Designing a nanobody against a DUF721 domain-containing protein

A binder that covers greasy side chains must also accommodate the polar groups around them, which give up water when they are buried. This site, on a DUF721 domain-containing protein from an Acidobacteriota bacterium, posed that problem: it was almost entirely helical, with leucines, a methionine and a tryptophan lying among acidic and basic residues. All structures and binding effects here were model predictions, and experiments might show something different.

Target sequence: MKSVGSVLSQFLDRIASDEEIALIFLSELWPQIVGKDLASKSRPLALRDKRLLLTVPSEIWAKELTQLREMLVHAVNKHWDLSLIEKIDFEVRT

Starting nanobody: QVQLVESGGGLVQPGRSLRLSCAASGYTGSFDLMAWYRQAPGKQRELVASIFISGIIYYADSVKGRFTISRDNGKNTVYLQMNSLKPEDTAVYYCNVFPSLYWGQGTQVTVSS

The predicted pose of the binder on its target:
Amino acid sequence: MKSVGSVLSQFLDRIASDEEIALIFLSELWPQIVGKDLASKSRPLALRDKRLLLTVPSEIWAKELTQLREMLVHAVNKHWDLSLIEKIDFEVRT
Amino acid sequence: QVQLVESGGGLVQPGRSLRLSCAASGYTGSFDLMAWYRQAPGKQRELVASIFISGIIYYADSVKGRFTISRDNGKNTVYLQMNSLKPEDTAVYYCNVFPSLYWGQGTQVTVSS
């Protein structure tokens, strides 16, 4: 039987190595990671090569969230204590 | 409308400490993100520290280990404890919050012999 620490380690390894799984958890936990108001103006859409794509509702919000880019990268990685993403891009969707 | 009031600045000698406060009013919820910025004369405003409502904290490299950010969500207030102050920390310190597009007037911190 695997220990609780071994199960957690295998889970984190899967998130770190499979960006489709990582995207599912980022999307599910987005409000918990960034807060409800930030999550109401942004949604994870894609993750590829450690680049996270967020949808945002307008160019105004794209500009505002661009200023938060470093803090958002930090918040995502700190949530799992992993180097999950390196960069955030934005796509406007109404 | 959200109003931000910074306080706690002053003139201090190198190696001393200051505690900055920023009270936000005019908002009935809690802010997802609260942050401290600073702007030295002739330089661009730079991010110093931020704290998410989740408790996740970011520090700029230049202040890690010396500054501590914290928040009191009941008062919508963010704090910056600044220890081991250096002349390079001299700046006007501003708080900013999300969701909000407003800046306060700032509080002057001067570190000089």
């Amino acid at each position: 039987m695997k220990s609780v620490g071994s199960v957690l380690s295998q889970f984190l390894d899967r998130i770190a190595s499979d960006e489709e799984i990582a995207l599912i958890f980022l999307s599910e936990l987005w409000p918990q990671i960034v807060g409800k108001d930030l999550a109401s103006k942004s949604r994870p859409l894609a993750l590829r090569d450690k680049r996270l794509l967020l949808t945002v509702p307008s160019e105004i919000w794209a500009k505002e969230l661009t200023q938060l880019r470093e803090m958002l990268v930090h918040a995502v990685n700190k949530h799992w204590d992993l180097s999950l993403i390196e960069k955030i891009d934005f796509e406007v969707r109404t | 409308q959200v109003q931000l009031v910074e306080s706690g600045g002053g003139l201090v000698q190198p190696g001393r400490s200051l505690r900055l406060s920023c009270a936000a009013s005019g908002y009935t919820g809690s802010f997802d993100l609260m942050a401290w910025y600073r702007q030295a004369p002739g330089k661009q405003r730079e991010l110093v520290a931020s704290i998410f409502i989740s408790g996740i904290i970011y520090y700029a490299d230049s202040v890690k280990g010396r500054f501590t950010i914290s928040r009191d969500n009941g008062k919508n207030t963010v704090y910056l404890q600044m220890n081991s102050l250096k002349p390079e920390d001299t700046a006007v310190y501003y708080c900013n919050v999300f969701p909000s597009l407003y800046w306060g007037q700032g509080t002057q911190v001067t570190v000089s012999s």

Residues were numbered sequentially along each chain, not by an antibody scheme. Every substitution was made in the binder, and each round was compared with the best design so far, initially the starting nanobody.

Round 1. Ser30Asp, in CDR1, left predicted affinity essentially unchanged and was not kept. Both side chains only grazed target Asp37, which suggested that this position was too peripheral for a new charge to matter.

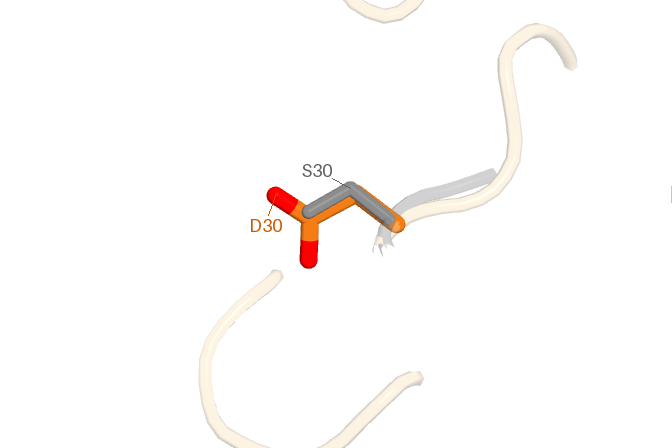
Ser30Asp is shown with no target residue near enough to draw; in the close-ups, old side chains are gray, new ones orange and target residues blue. The close-ups each come from a single predicted structure, whose polar contacts are dashed; the text follows the consensus of the predictions, so the two can differ.

Round 2. Asp32Gln, also in CDR1, made predicted affinity fall sharply. The aspartate had rested against target Gly35, Asp37 and Leu38 and hydrogen-bonded to the backbone of Lys36, Asp37 and Leu38. With glutamine, the model found no reliable binding arrangement. Backbone NH groups at the start of a helix often welcome a short, negative side chain, and that benefit probably outweighed repulsion from target Asp37.

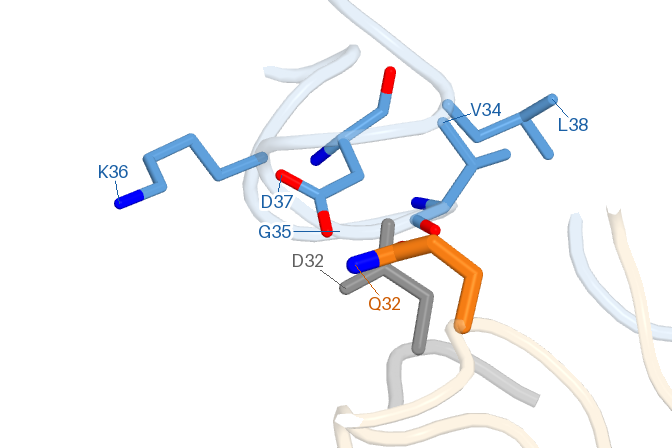
Asp32Gln is shown beside target residues Val34 through Leu38.

Round 3. Asp32Tyr was predicted to impair binding severely, and the complex became uncertain. A bulky, neutral ring was presumably unable to reproduce the aspartate's close hydrogen bonds to the target backbone.

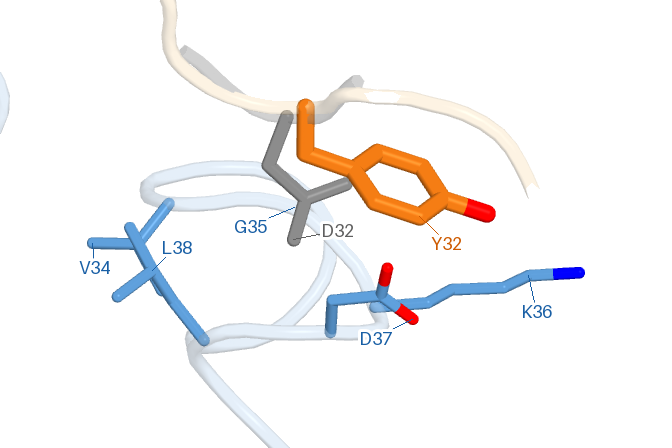
Asp32Tyr appears with target Gly35, Lys36, Asp37 and Leu38.

Round 4. Ser54Met, in CDR2, had a strongly negative predicted effect. Serine had only brushed target Gln32 and Ile33, and the variant could not be placed with confidence. A long, nonpolar side chain may have fitted poorly there.

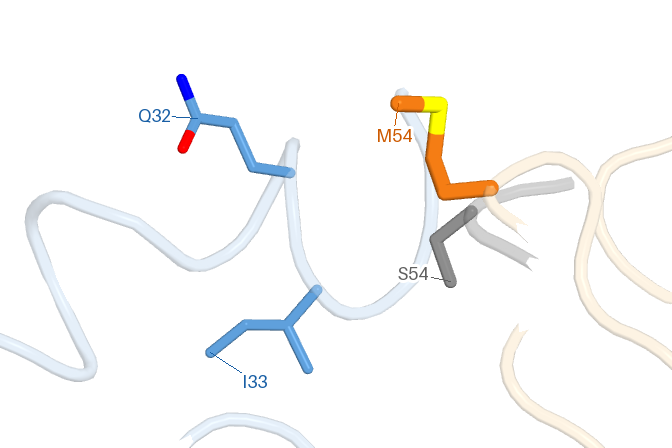
Ser54Met is overlaid on the earlier pose, near target Gln32 and Ile33.

Round 5. With Phe98Tyr, in CDR3, predicted affinity fell. The ring kept its contacts with target Asp37, Leu38 and Trp61 and added Glu64 and Leu68. Elsewhere, however, binder Asp32 lost its hydrogen bond to the Leu38 backbone, and binder Phe52 lost target Leu72. Accommodating the hydroxyl may have shifted the interface at a cost the new contacts did not repay.

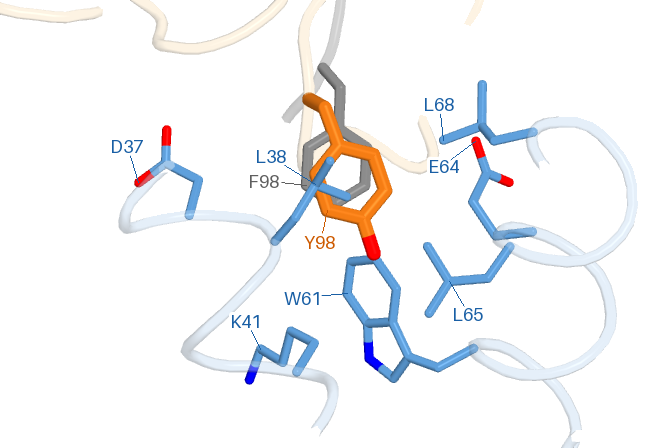
Phe98Tyr is shown among target Asp37, Leu38, Trp61, Glu64 and Leu68.

Round 6. Leu33Asp, in CDR1, made the nanobody far less likely to bind, by the model. Leucine had lain against target Leu68 and Met71, whereas aspartate gave no trustworthy complex. Burying a charge against these nonpolar residues was the likely penalty.

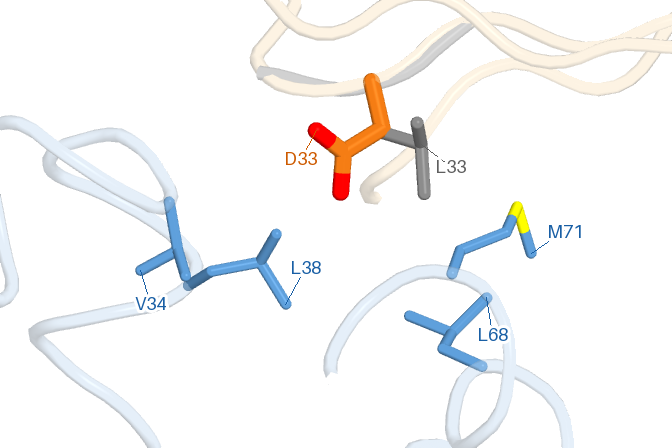
Leu33Asp is laid onto the earlier pose, facing target Leu38, Leu68 and Met71.

Round 7. Asp32Asn caused a large drop in predicted affinity, leaving no dependable pose. Asparagine is nearly the same size as aspartate, but it is neutral and replaces one accepting oxygen with a donating NH2. Size alone therefore seemed insufficient: the target backbone apparently favored the carboxylate itself.

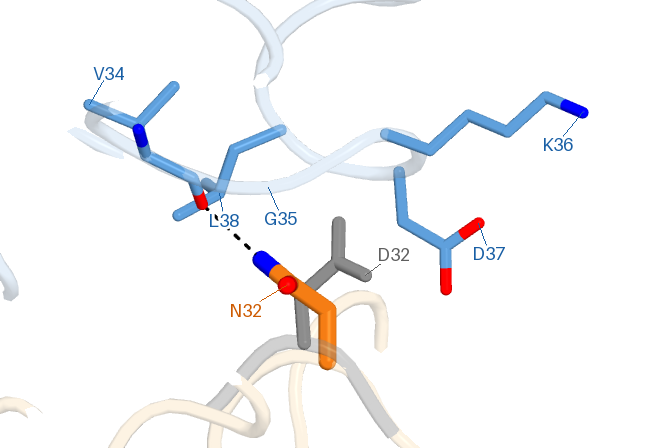
Asp32Asn is drawn next to target Gly35 through Leu38.

Round 8. Ser54Ala+Tyr58Glu+Phe98Tyr was predicted to impair binding greatly. The set altered a light contact with target Gln32 and Ile33, the CDR2 ring lying on target His74, and the CDR3 ring beside target Trp61. No convincing complex emerged. Phe98Tyr alone had done less harm, so the other substitutions probably contributed, though their shares could not be separated.

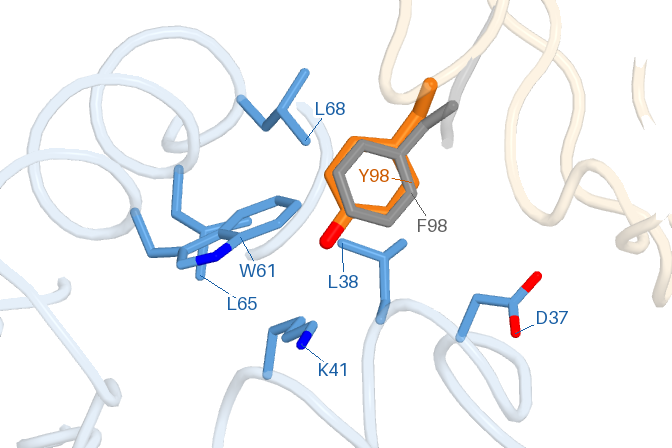
Phe98Tyr is superposed on the earlier pose, with target Leu38, Lys41 and Trp61.

Round 9. For Asp32Gly+Tyr58His+Leu101Ala, the predicted effect was again strongly negative, and the binder's placement was unresolved. Glycine removed the carboxylate, histidine shrank the ring against target His74, and alanine shortened a CDR3 side chain that had met target Glu64. Losing Asp32 might have been enough, judging by earlier rounds.

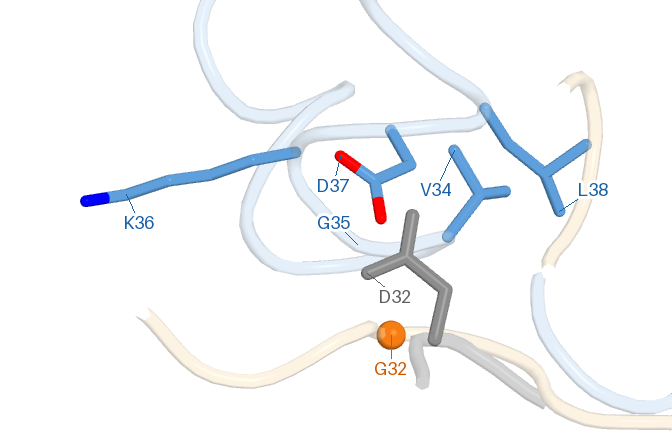
Asp32Gly is shown alongside target Val34 through Leu38.

Round 10. Ile56Pro, in CDR2, sent predicted affinity steeply down. Isoleucine had covered target Ala75 and Lys78, while proline yielded no credible pose. Its rigid ring may have distorted the backbone beside binder Ile57, which had hydrogen-bonded to target His74.

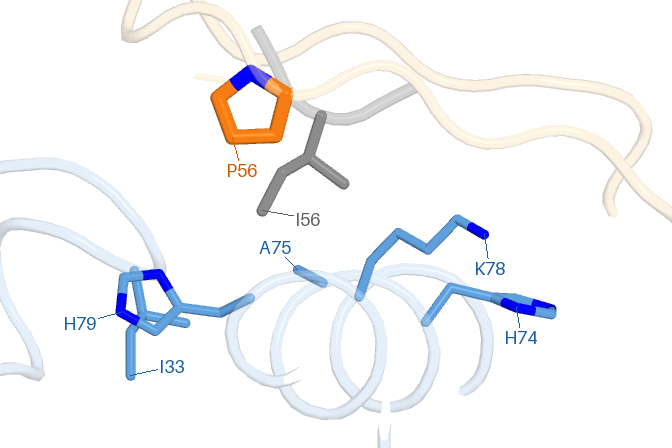
Ile56Pro appears near target His74, Ala75 and Lys78.

Round 11. Leu33Phe raised predicted affinity, and this variant became the best design so far. Phenylalanine retained target Leu68 and Met71 and also reached Leu38, while binder framework residue Tyr37 gained contacts with target Gln67 and Leu68. Some polar contacts were traded away: binder Tyr27 lost its hydrogen bond to target Asp37, and the Asp32 side chain kept only its bond to the Lys36 backbone, although Asp32's own backbone now bonded to Asp37. Fuller coverage of the nonpolar patch plausibly outweighed these losses.

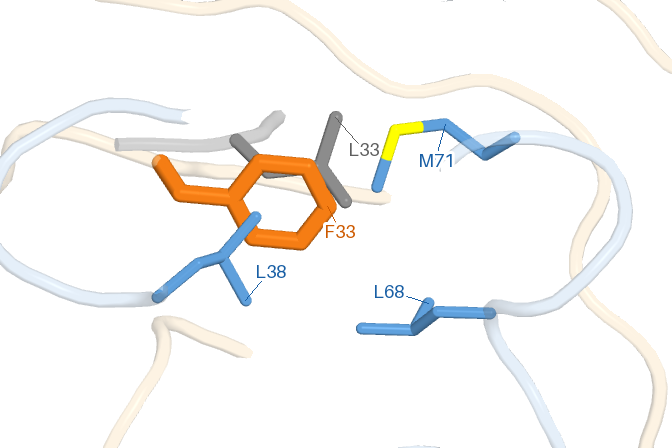
Leu33Phe is shown against target Leu38, Leu68 and Met71.

Round 12. Phe52Ile+Ser54Asn+Ser100Asn was predicted to improve binding, and all three substitutions were carried forward. Ile52 kept target Val34 but gave up Leu38 and Met71, both still covered by binder Phe33. Asn54 formed hydrogen bonds to the backbone of target Gln32 and Ile33, where serine had made no lasting contact. Position 100, in CDR3, had no steady partner before or after. The new bonds offered an attractive explanation, but no substitution was tested alone.

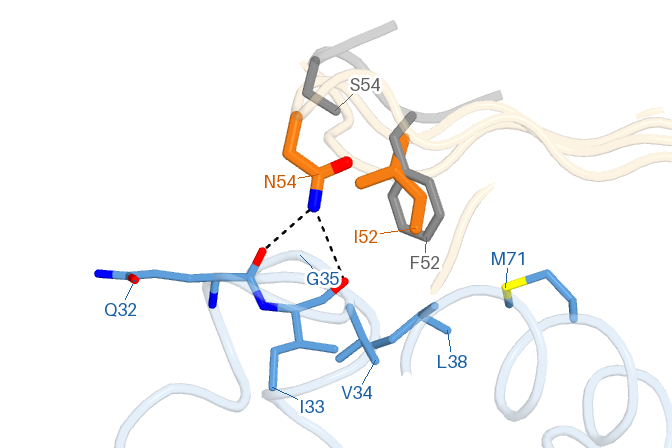
Phe52Ile+Ser54Asn is shown with target Gln32, Ile33, Val34, Leu38 and Met71.

Round 13. Ser30Val+Phe33Leu+Ile52Phe made binding less likely, by the model, and was dropped. Phe52 regained target Leu38 and Met71, but Leu33 touched only Leu38, losing Leu68, Met71 and a backbone hydrogen bond to Asp37. Val30 had no steady contact, and binder Asn54 lost both backbone bonds. The ring seemed more useful at position 33 than at 52, though the combination left that unproven.

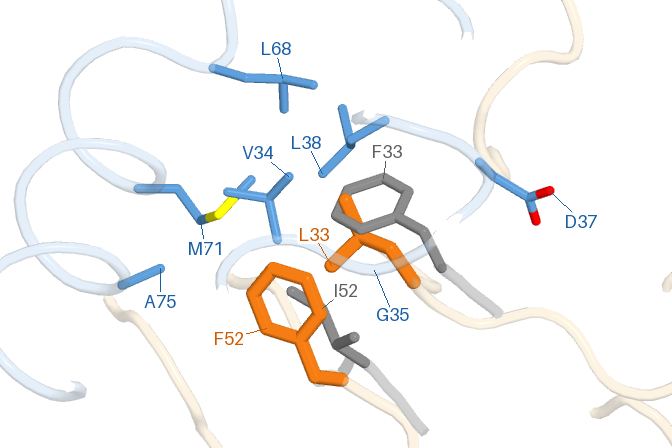
Phe33Leu+Ile52Phe is drawn with target Val34, Leu38, Leu68 and Met71.

Round 14. The predicted effect of Thr28Gly, in CDR1, was neutral, and threonine was retained. Neither residue engaged the target consistently, so removing the side chain apparently cost little.

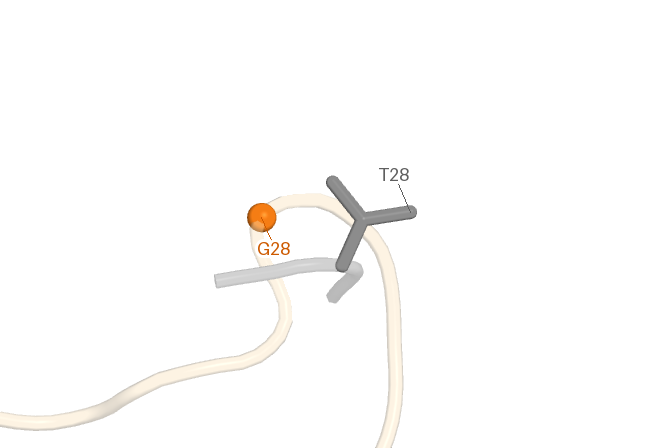
Thr28Gly is shown with no target residue within drawing distance.

Round 15. Predicted affinity fell a long way with Phe98Gln. Phenylalanine had by now touched target Asp37, Leu38, Lys41, Trp61 and Leu65, whereas glutamine kept only Asp37. Neighboring binder residues Pro99 and Asn100 picked up some contacts but evidently could not replace the ring. Together with the tyrosine result, this suggested a pocket suited to a wholly nonpolar aromatic group.

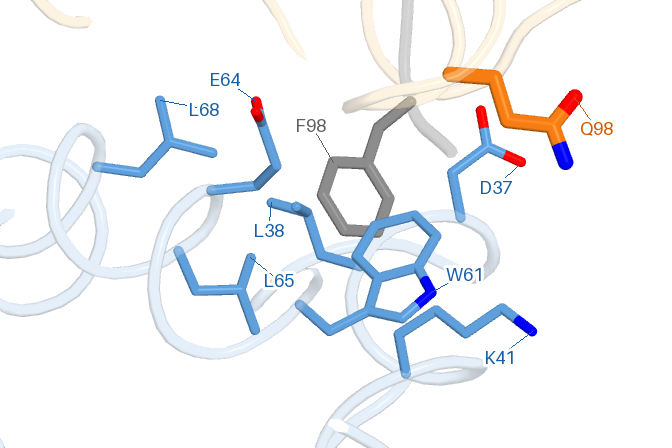
Phe98Gln appears among target Asp37, Leu38, Lys41, Trp61 and Leu65.

Round 16. Ser50Arg, in CDR2, was predicted to impair binding heavily. Serine had only skimmed target Met71, and arginine left the model without a settled complex. Its bulk, its charge or both could have been responsible.

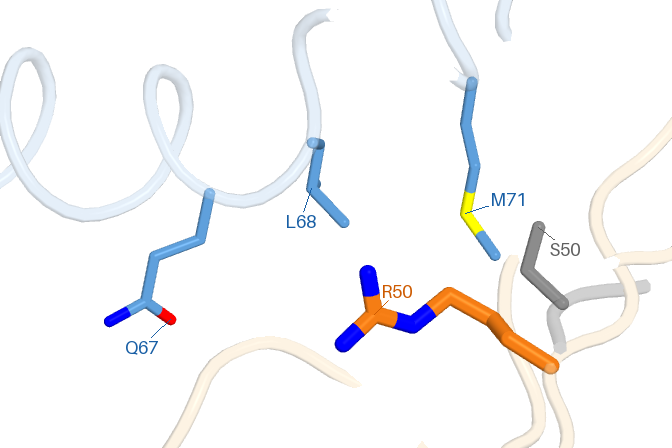
Ser50Arg is shown near target Gln67, Leu68 and Met71.

Round 17. Asp32Phe made the design much less likely to bind, by the model, with no reliable docking. Phenylalanine could not supply the side-chain hydrogen bond to the target Lys36 backbone. Even in the remodeled interface, the aspartate appeared essential.

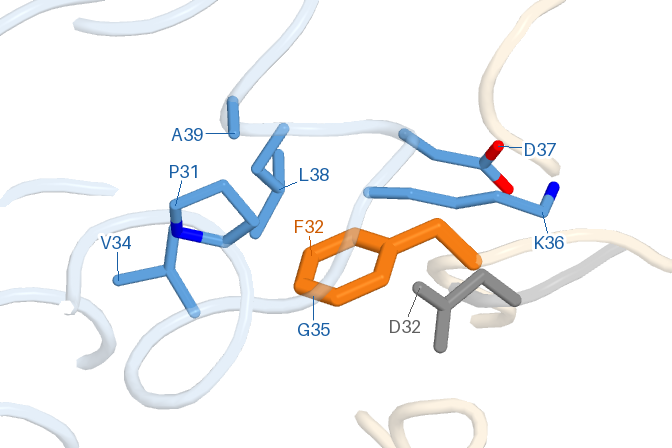
Asp32Phe is overlaid on the earlier pose, beside target Gly35, Lys36 and Asp37.

Round 18. Ser50Leu had a large negative predicted effect and gave no confident placement. Leucine should have been chemically compatible with target Met71, which serine had touched lightly. Since both a charged and a nonpolar enlargement had fared badly, lack of room was the simplest inference.

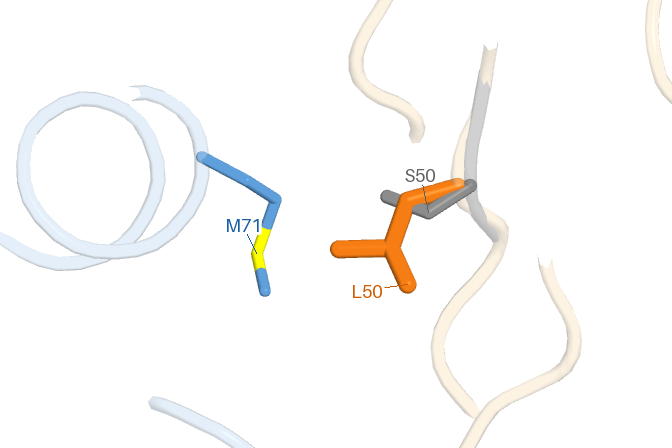
Ser50Leu is laid onto the earlier pose, next to target Met71.

Round 19. With Ile53Ser, in CDR2, predicted affinity rose, and the substitution was kept. Neither side chain made a steady target contact. Binder framework residue Arg45 gained a hydrogen bond to target Gln67, but that bond had also appeared in the unfavorable round 13. The contacts did not clearly explain the gain.

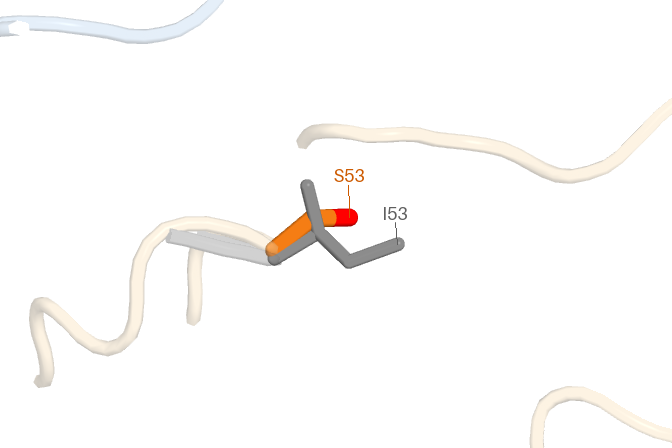
Ile53Ser is shown without target residues, none being close enough to draw.

The best design overall carried Leu33Phe+Phe52Ile+Ile53Ser+Ser54Asn+Ser100Asn. Its interface was modeled with confidence, and its predicted binding was far better than that of the starting nanobody.

Final nanobody: QVQLVESGGGLVQPGRSLRLSCAASGYTGSFDFMAWYRQAPGKQRELVASIISNGIIYYADSVKGRFTISRDNGKNTVYLQMNSLKPEDTAVYYCNVFPNLYWGQGTQVTVSS

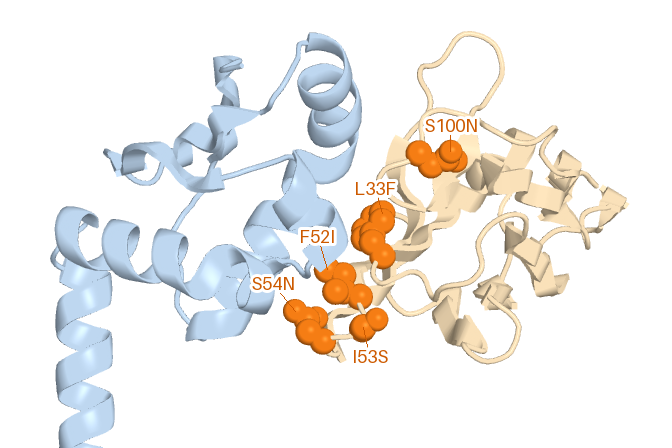
The final complex is shown with the target pale blue, the binder pale orange and the side chains that differ from the start as orange spheres.

The predictions favored a nonpolar center held by precise polar contacts. The center needed phenylalanine at binder position 33, against target Leu38, Leu68 and Met71, and at position 98, against Leu38, Trp61 and Leu65. Binder position 32 needed aspartate to meet the target backbone at Lys36, despite the nearby negative charge. Binder Asn54, bonded to the backbone of target Gln32 and Ile33, and binder Ile52, on target Val34, were supported only as part of a combination. Serine suited binder position 50, probably because it was small, and position 53, for unclear reasons, while positions 28 and 30 were indifferent to the single substitutions tried. The changes to avoid in the binder, by the model, were replacing Asp32, putting a charge at 33, adding polarity at 98, enlarging 50, and placing methionine at 54 or proline at 56.